# Nanobody mutations against a FeoA-like domain

The target, a ferrous iron transporter FeoA-like domain-containing protein from Chloroflexota, posed a mixed chemical problem. Its binding site combined nonpolar leucines and prolines with polar loops and exposed backbone, so a binder had to cover greasy patches without stranding hydrogen-bonding groups. All structures and binding effects here were computed, and none was measured.

Target sequence: MKQESTSPSNTLPLSLTPQGETVLIEQIRGGKKMRQRLMDLGLNQGARIRIIKNEMPGPLIIAVKKDGRLALGRGMSQKIMVTLVREDNPSGEK

Starting nanobody: QVQLQESGGGLVQPGGSLRLSCAASGTTRILILMGWYRQAPGKERELVASIRKPTMTYYAESVEGRFTISRDNVKNTLYLQMNSLKPEDTAMYYCRDFMTYSWGQGTQVTVSS

Predicted starting complex, target first:
């Protein structure tokens, strides 16, 4: 069984992720205040989140854990690096 | 299977420009989330730029202001316009489709006097 690598070559900015996708937070690029603010919201390295709305203009809307929804600004979301979680995709469509 | 083929690399002097192309084949669908990576000898592959729709782009700090990513949906082709090239931009440049995890074969960019 091979495990998916979380190397930099598999990451993309959260701000670009399509609606309906689930992602894993790999890295937060920003200063200490930004990282602490994101951690306070439950957006730490290793967190799984789902993209609810990602339309321009306007904030990114995500779901954290079970029922937490958050609005993130575009500047912040461009500094959160994620990988798409697509293994074990039972639908295989979309 | 999606197949990606890069072109447009070459040897250029510092300050010069190149335009990379990535032609996609093996699908009739518009590839909605694509990017360019680069890998210098002995280093890990790094994300340079990515795009979803013309208004949703990302650039690495080292290239912002000098590189422009774009896409022609009619030709199903991804572009990277590289201006003000520096020796540190020397690398193999790869096209990636994030949704299918597909890579191109790469095109070499060499910036030297």
């Amino acid at each position: 069984m091979k495990q998916e690598s979380t190397s930099p070559s598999n990451t993309l900015p959260l701000s670009l992720t399509p609606q309906g996708e689930t992602v894993l937070i790999e890295q937060i690029r920003g200063g200490k205040k930004m990282r602490q603010r994101l951690m306070d919201l439950g957006l730490n390295q290793g967190a799984r989140i789902r993209i609810i709305k990602n339309e321009m203009p306007g904030p990114l809307i995500i779901a954290v854990k079970k029922d937490g929804r958050l609005a993130l600004g575009r500047g912040m979301s461009q500094k959160i690096m994620v990988t798409l979680v697509r293994e074990d995709n039972p639908s295989g469509e979309k | 299977q999606v197949q990606l083929q890069e072109s447009g690399g070459g040897l250029v002097q510092p300050g010069g420009s190149l335009r990379l192309s990535c032609a996609a084949s093996g699908t009739t669908r518009i590839l909605i989330l694509m990017g360019w990576y680069r890998q210098a000898p002995g280093k890990e592959r790094e994300l340079v730029a990515s795009i979803r729709k013309p208004t949703m782009t990302y650039y690495a700090e080292s290239v912002e202001g000098r590189f422009t990513i774009s896409r022609d949906n009619v030709k199903n082709t991804l572009y990277l316009q590289m201006n003000s090239l520096k020796p540190e931009d020397t690398a193999m440049y790869y096209c990636r489709d994030f949704m299918t995890y597909s890579w191109g074969q790469g095109t070499q960019v060499t910036v030297s006097s």

Numbering is sequential along each chain, not an antibody scheme. Every mutation was in the nanobody, and each candidate was compared with the reference, the best design up to that point.

## T57I

In CDR2, T57 hydrogen-bonded through its backbone to target Q78. With isoleucine, predicted binding was essentially unchanged, and the starting design remained the reference. I57 only grazed target L16 and the Q78 bond disappeared, suggesting that this bond mattered little.

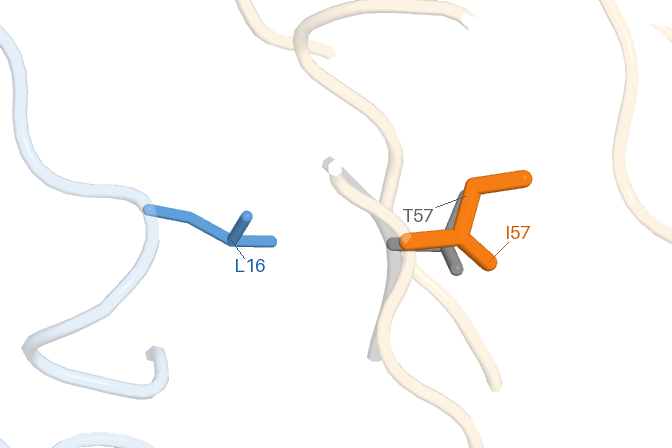
T57I near target L16, with the old side chain gray, the new one orange and target residues blue. Each close-up shows one of several predicted models, with close polar atoms joined by dashes; the text counts only contacts that most of the models share.

## Y58W

Y58, also in CDR2, lay against target P13 and hydrogen-bonded to target R29. The modelled interface improved with tryptophan, and this candidate became the reference. W58 gave up R29 but covered target P13, L16, Q78 and M81 and hydrogen-bonded to the Q78 backbone. The larger ring probably filled this mostly nonpolar patch better while supplying an NH donor.

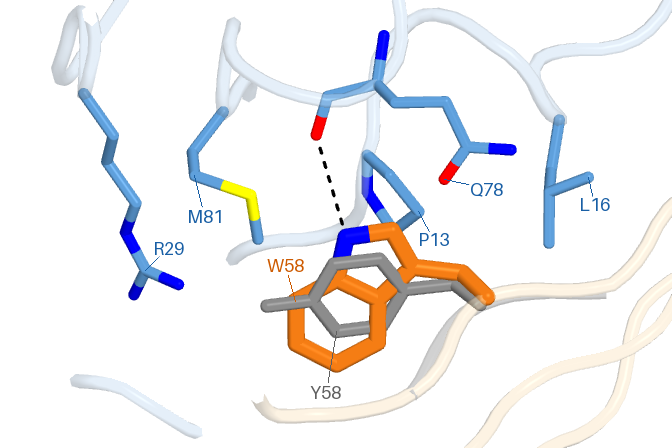
Y58W with target P13, L16, R29, Q78 and M81.

## I51N

I51 in CDR2 made only glancing contact with target L16. Asparagine was predicted to be harmful and was dropped. N51 was equally peripheral, but binder T57 lost its Q78 bond and binder R52 switched its backbone partner from target L16 to T17. Both shifts had been harmless with T57I, so the cost may have lain in weaker support for the loop.

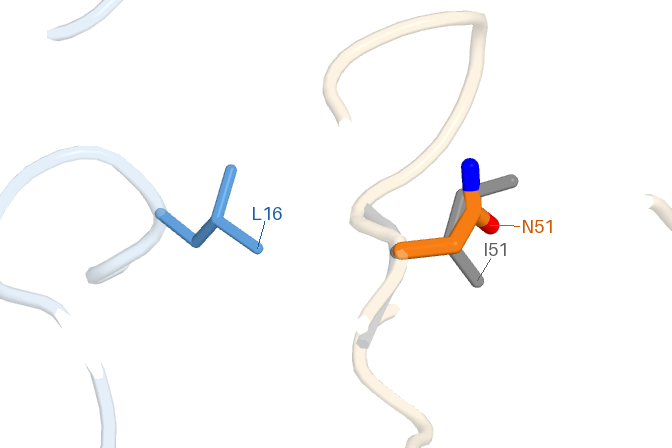
I51N beside target L16.

## L33M

CDR1 residue L33 rested on target L12 and P18. Predicted affinity fell sharply with methionine, leaving the reference in place. No reliable bound arrangement emerged, so there were no contacts to interpret. A longer, more flexible chain may have fitted this patch poorly.

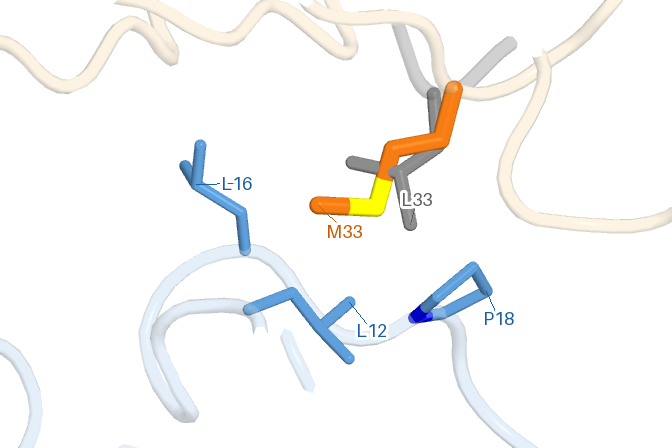
L33M with target L12, L16 and P18.

## R52V

R52 in CDR2 hydrogen-bonded to the backbone of target L16 and N54 and leaned on P18. Valine greatly reduced predicted binding and was rejected. The complex could not be modelled with confidence, plausibly because valine has neither arginine's reach nor its side-chain donors.

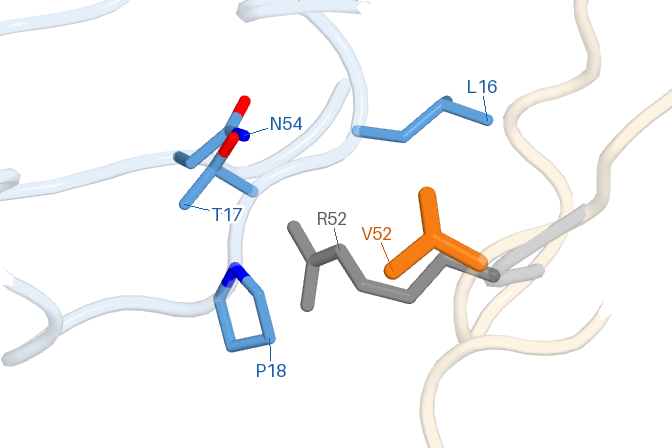
R52V laid onto the reference pose, with target L16, T17, P18 and N54.

## W58F

W58 covered target P13, L16, Q78 and M81 and bonded to the Q78 backbone. Predicted affinity decreased with phenylalanine, so tryptophan stayed. F58 retained the other packing but lost M81 and the hydrogen bond. As with tyrosine, a single ring seemed insufficient, although size and the NH donor could not be separated.

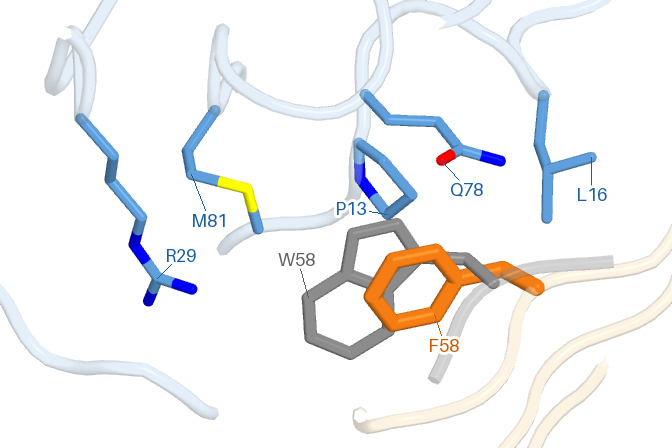
W58F among target P13, L16, R29, Q78 and M81.

## M56L

The binder's M56, in CDR2, touched target N54 and the target's own M56. The modelled interface deteriorated with leucine, which was not kept. L56 settled on target L16 instead, and backbone bonds from binder T57 to target Q78 and binder M99 to target R86 vanished. The shorter, branched chain perhaps could not reach methionine's partners.

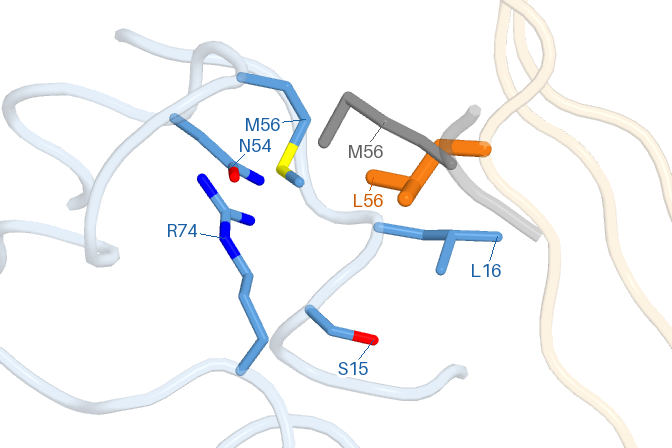
Binder M56L with target S15, L16, N54, M56 and R74.

## I51L

I51 still only brushed target L16. Its isomer leucine was predicted to be very harmful and was discarded. No trustworthy pose was found, and so slight a contact could not explain the loss. Together with I51N, this suggested that isoleucine's particular shape supported CDR2.

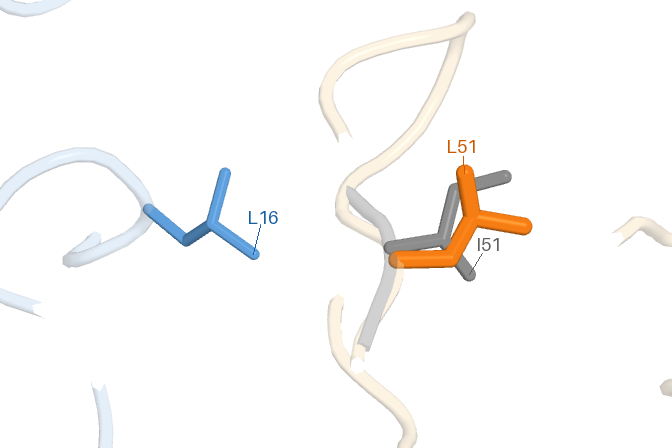
I51L next to target L16.

## R96Y

At the base of CDR3, R96 hydrogen-bonded to the backbone of target S9. Predicted affinity rose with tyrosine, making Y58W/R96Y the reference. Y96 both packed against and hydrogen-bonded to target N10. In the framework, Y37 gained contact with target N10 and L47 with target L12, while binder T57 lost its Q78 bond. A ring with a polar tip probably seated the target's N-terminal loop better.

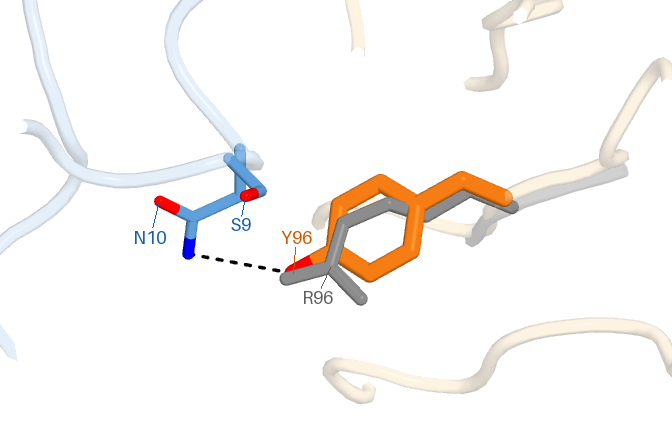
R96Y with target S9 and N10.

## L33M on Y58W/R96Y

In the new reference, L33 still contacted target L12 and P18. Methionine again caused a large decrease in predicted affinity and was set aside. Once more the pose was uncertain, so Y96 apparently could not compensate.

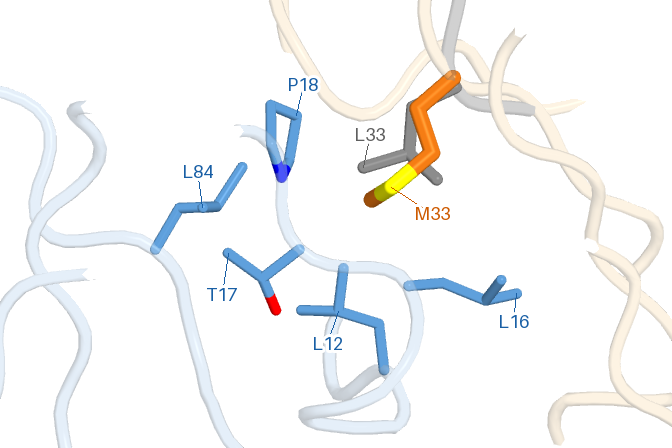
L33M with target L12, L16, T17, P18 and L84.

## T57V

By now T57 merely skimmed target L16. Valine was predicted to be harmless but brought no clear gain, so threonine stayed. V57 made the same faint contact, suggesting that the hydroxyl contributed little.

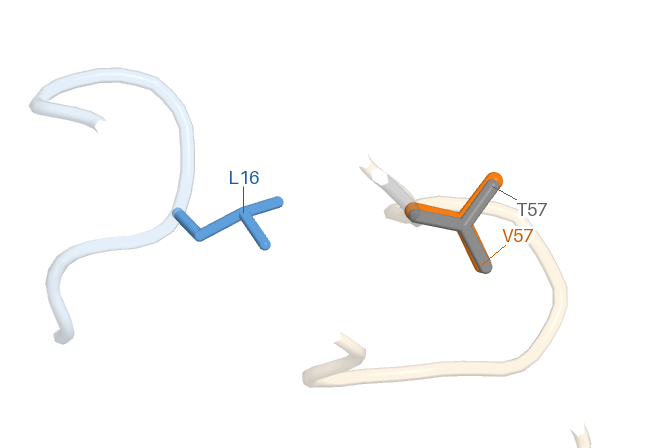
T57V near target L16.

## L33I

This mutation moved the branch point of L33, the residue lying on target L12 and P18. The modelled interface deteriorated badly, and leucine was retained. I33 reached both partners, but binder Y37 lost its packing on target N10, binder L47 left target L12, and binder R52 switched from target L16 to T17. Branching nearer the backbone may have disturbed how the surfaces met.

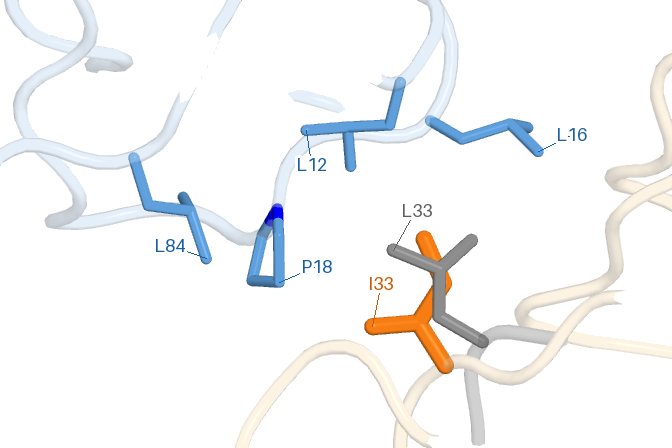
L33I with target L12, L16, P18 and L84.

## M56W

Binder M56 now lay against target L16 and M56. Predicted affinity fell steeply with tryptophan, and the reference held. W56 contacted target N54, E55 and M56, but binder R52 and K53 lost their salt bridges to E55. The bulky ring probably crowded out those charge pairs. Like M56L, this pointed to a preference for a slender, flexible chain.

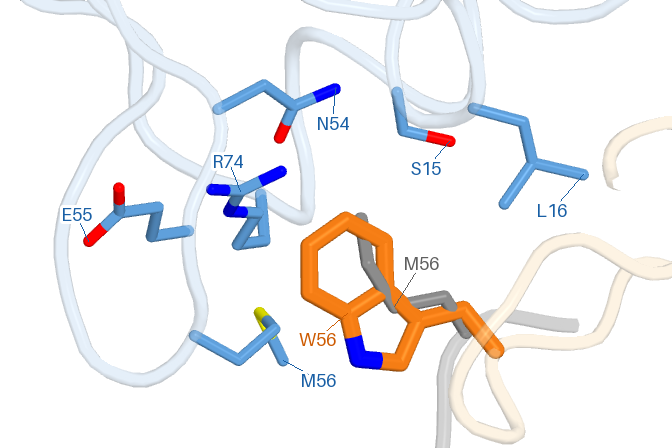
Binder M56W with target S15, L16, N54, E55, M56 and R74.

## F98V

F98 in CDR3 sat on target L12. Valine reduced predicted binding and was not adopted. V98 touched target L12 and L84, and binder L33 and R52 picked up target L16. However, R52 left target P18 and shifted its backbone bond to T17, while binder K53 lost its E55 salt bridge. Removing the ring may have let the interface settle less favorably.

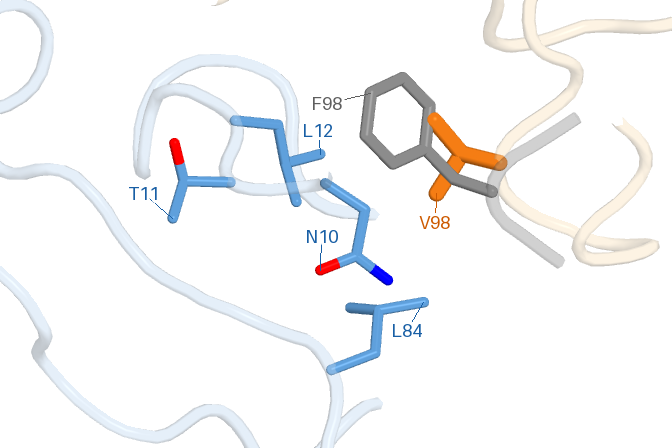
F98V with target N10, T11, L12 and L84.

## M99D

M99 in CDR3 lightly touched target P18, E21 and L84. With aspartate, predicted affinity decreased, so methionine remained. D99 formed a salt bridge with target R86, while binder L47 lost target L12. The bridge perhaps did not repay the cost of placing a carboxylate near acidic E21 and nonpolar neighbors.

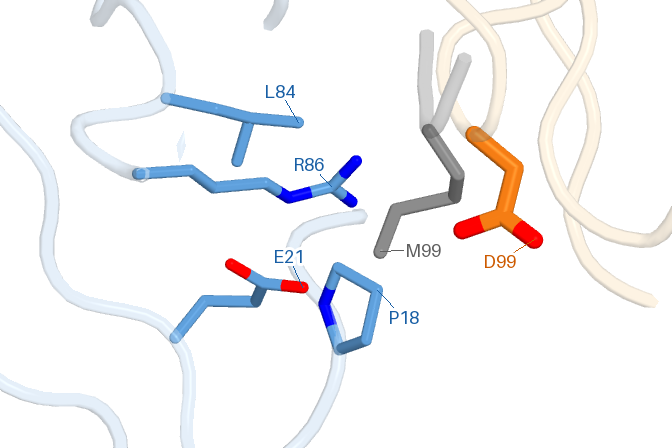
M99D with target P18, E21, L84 and R86.

## L33K

Lysine replaced L33 at its contact with target L12 and P18. Predicted binding was severely reduced, and the candidate was rejected. It yielded no dependable pose. Charge probably suited this nonpolar patch poorly, but the methionine and isoleucine results suggested that losing leucine's shape was costly enough.

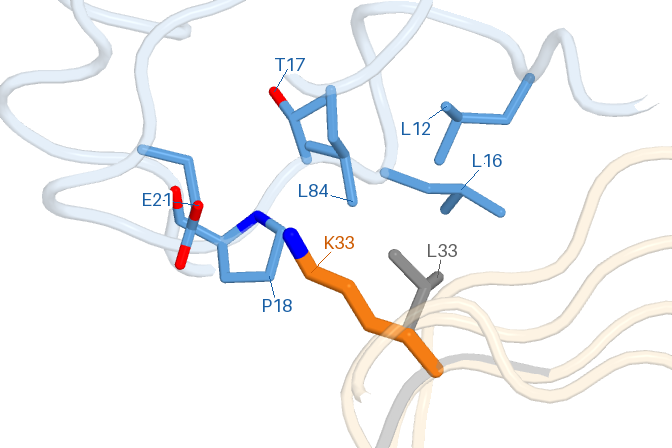
L33K overlaid on the reference pose, with target L12, L16, T17, P18, E21 and L84.

## F98Y

This candidate added a hydroxyl to F98, whose ring lay on target L12. Predicted binding was improved, and tyrosine was carried forward. Y98 kept L12, and framework W103 gained target N10, while binder Y37 lost its packing on target S9 and binder L47 left L12. Binder R52 switched to target T17, as it had in neutral and harmful candidates. No hydrogen bond appeared for the hydroxyl, so the contacts did not clearly explain the gain.

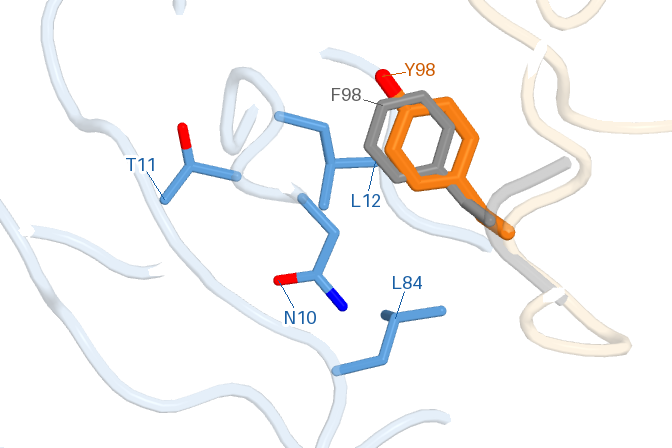
F98Y with target N10, T11, L12 and L84.

## What the predictions favored

The best design was Y58W/R96Y/F98Y, with a confidently modelled interface and predicted binding far better than at the start.

Final sequence: QVQLQESGGGLVQPGGSLRLSCAASGTTRILILMGWYRQAPGKERELVASIRKPTMTWYAESVEGRFTISRDNVKNTLYLQMNSLKPEDTAMYYCYDYMTYSWGQGTQVTVSS

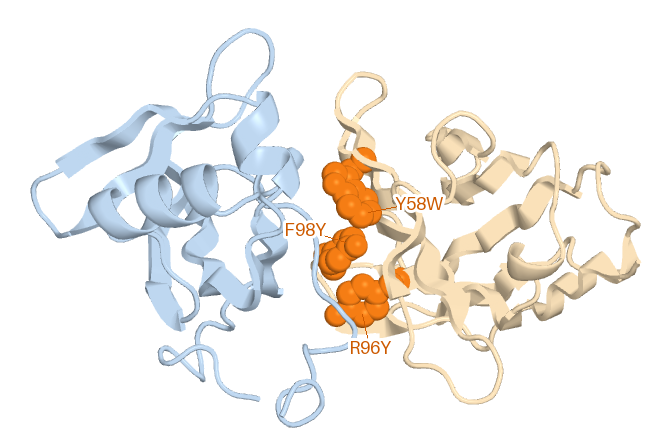
The whole final complex, with the target pale blue, the binder pale orange and the mutated side chains as orange spheres.

The predictions favored aromatic side chains at distinct patches: tryptophan at binder position 58 over target P13, Q78 and M81, tyrosine at 96 against target N10, and tyrosine at 98 on target L12. Framework Y37, R45 and W103 also held the target's N-terminal loop, and binder Y101 lay against target R86, though none of these was varied.

Elsewhere they favored keeping leucine at 33 for target L12 and P18, isoleucine at 51, and slender methionine at 56 against target M56. Arginine at 52 supplied hydrogen bonds to the target backbone and, with binder K53, paired with target E55. Position 57 tolerated threonine, valine or isoleucine.

They disfavored even conservative swaps at 33 and 51, branching or bulk at 56, valine at 52 or 98, and aspartate at 99 despite its salt bridge. In these models, a new contact was no guarantee of a better fit.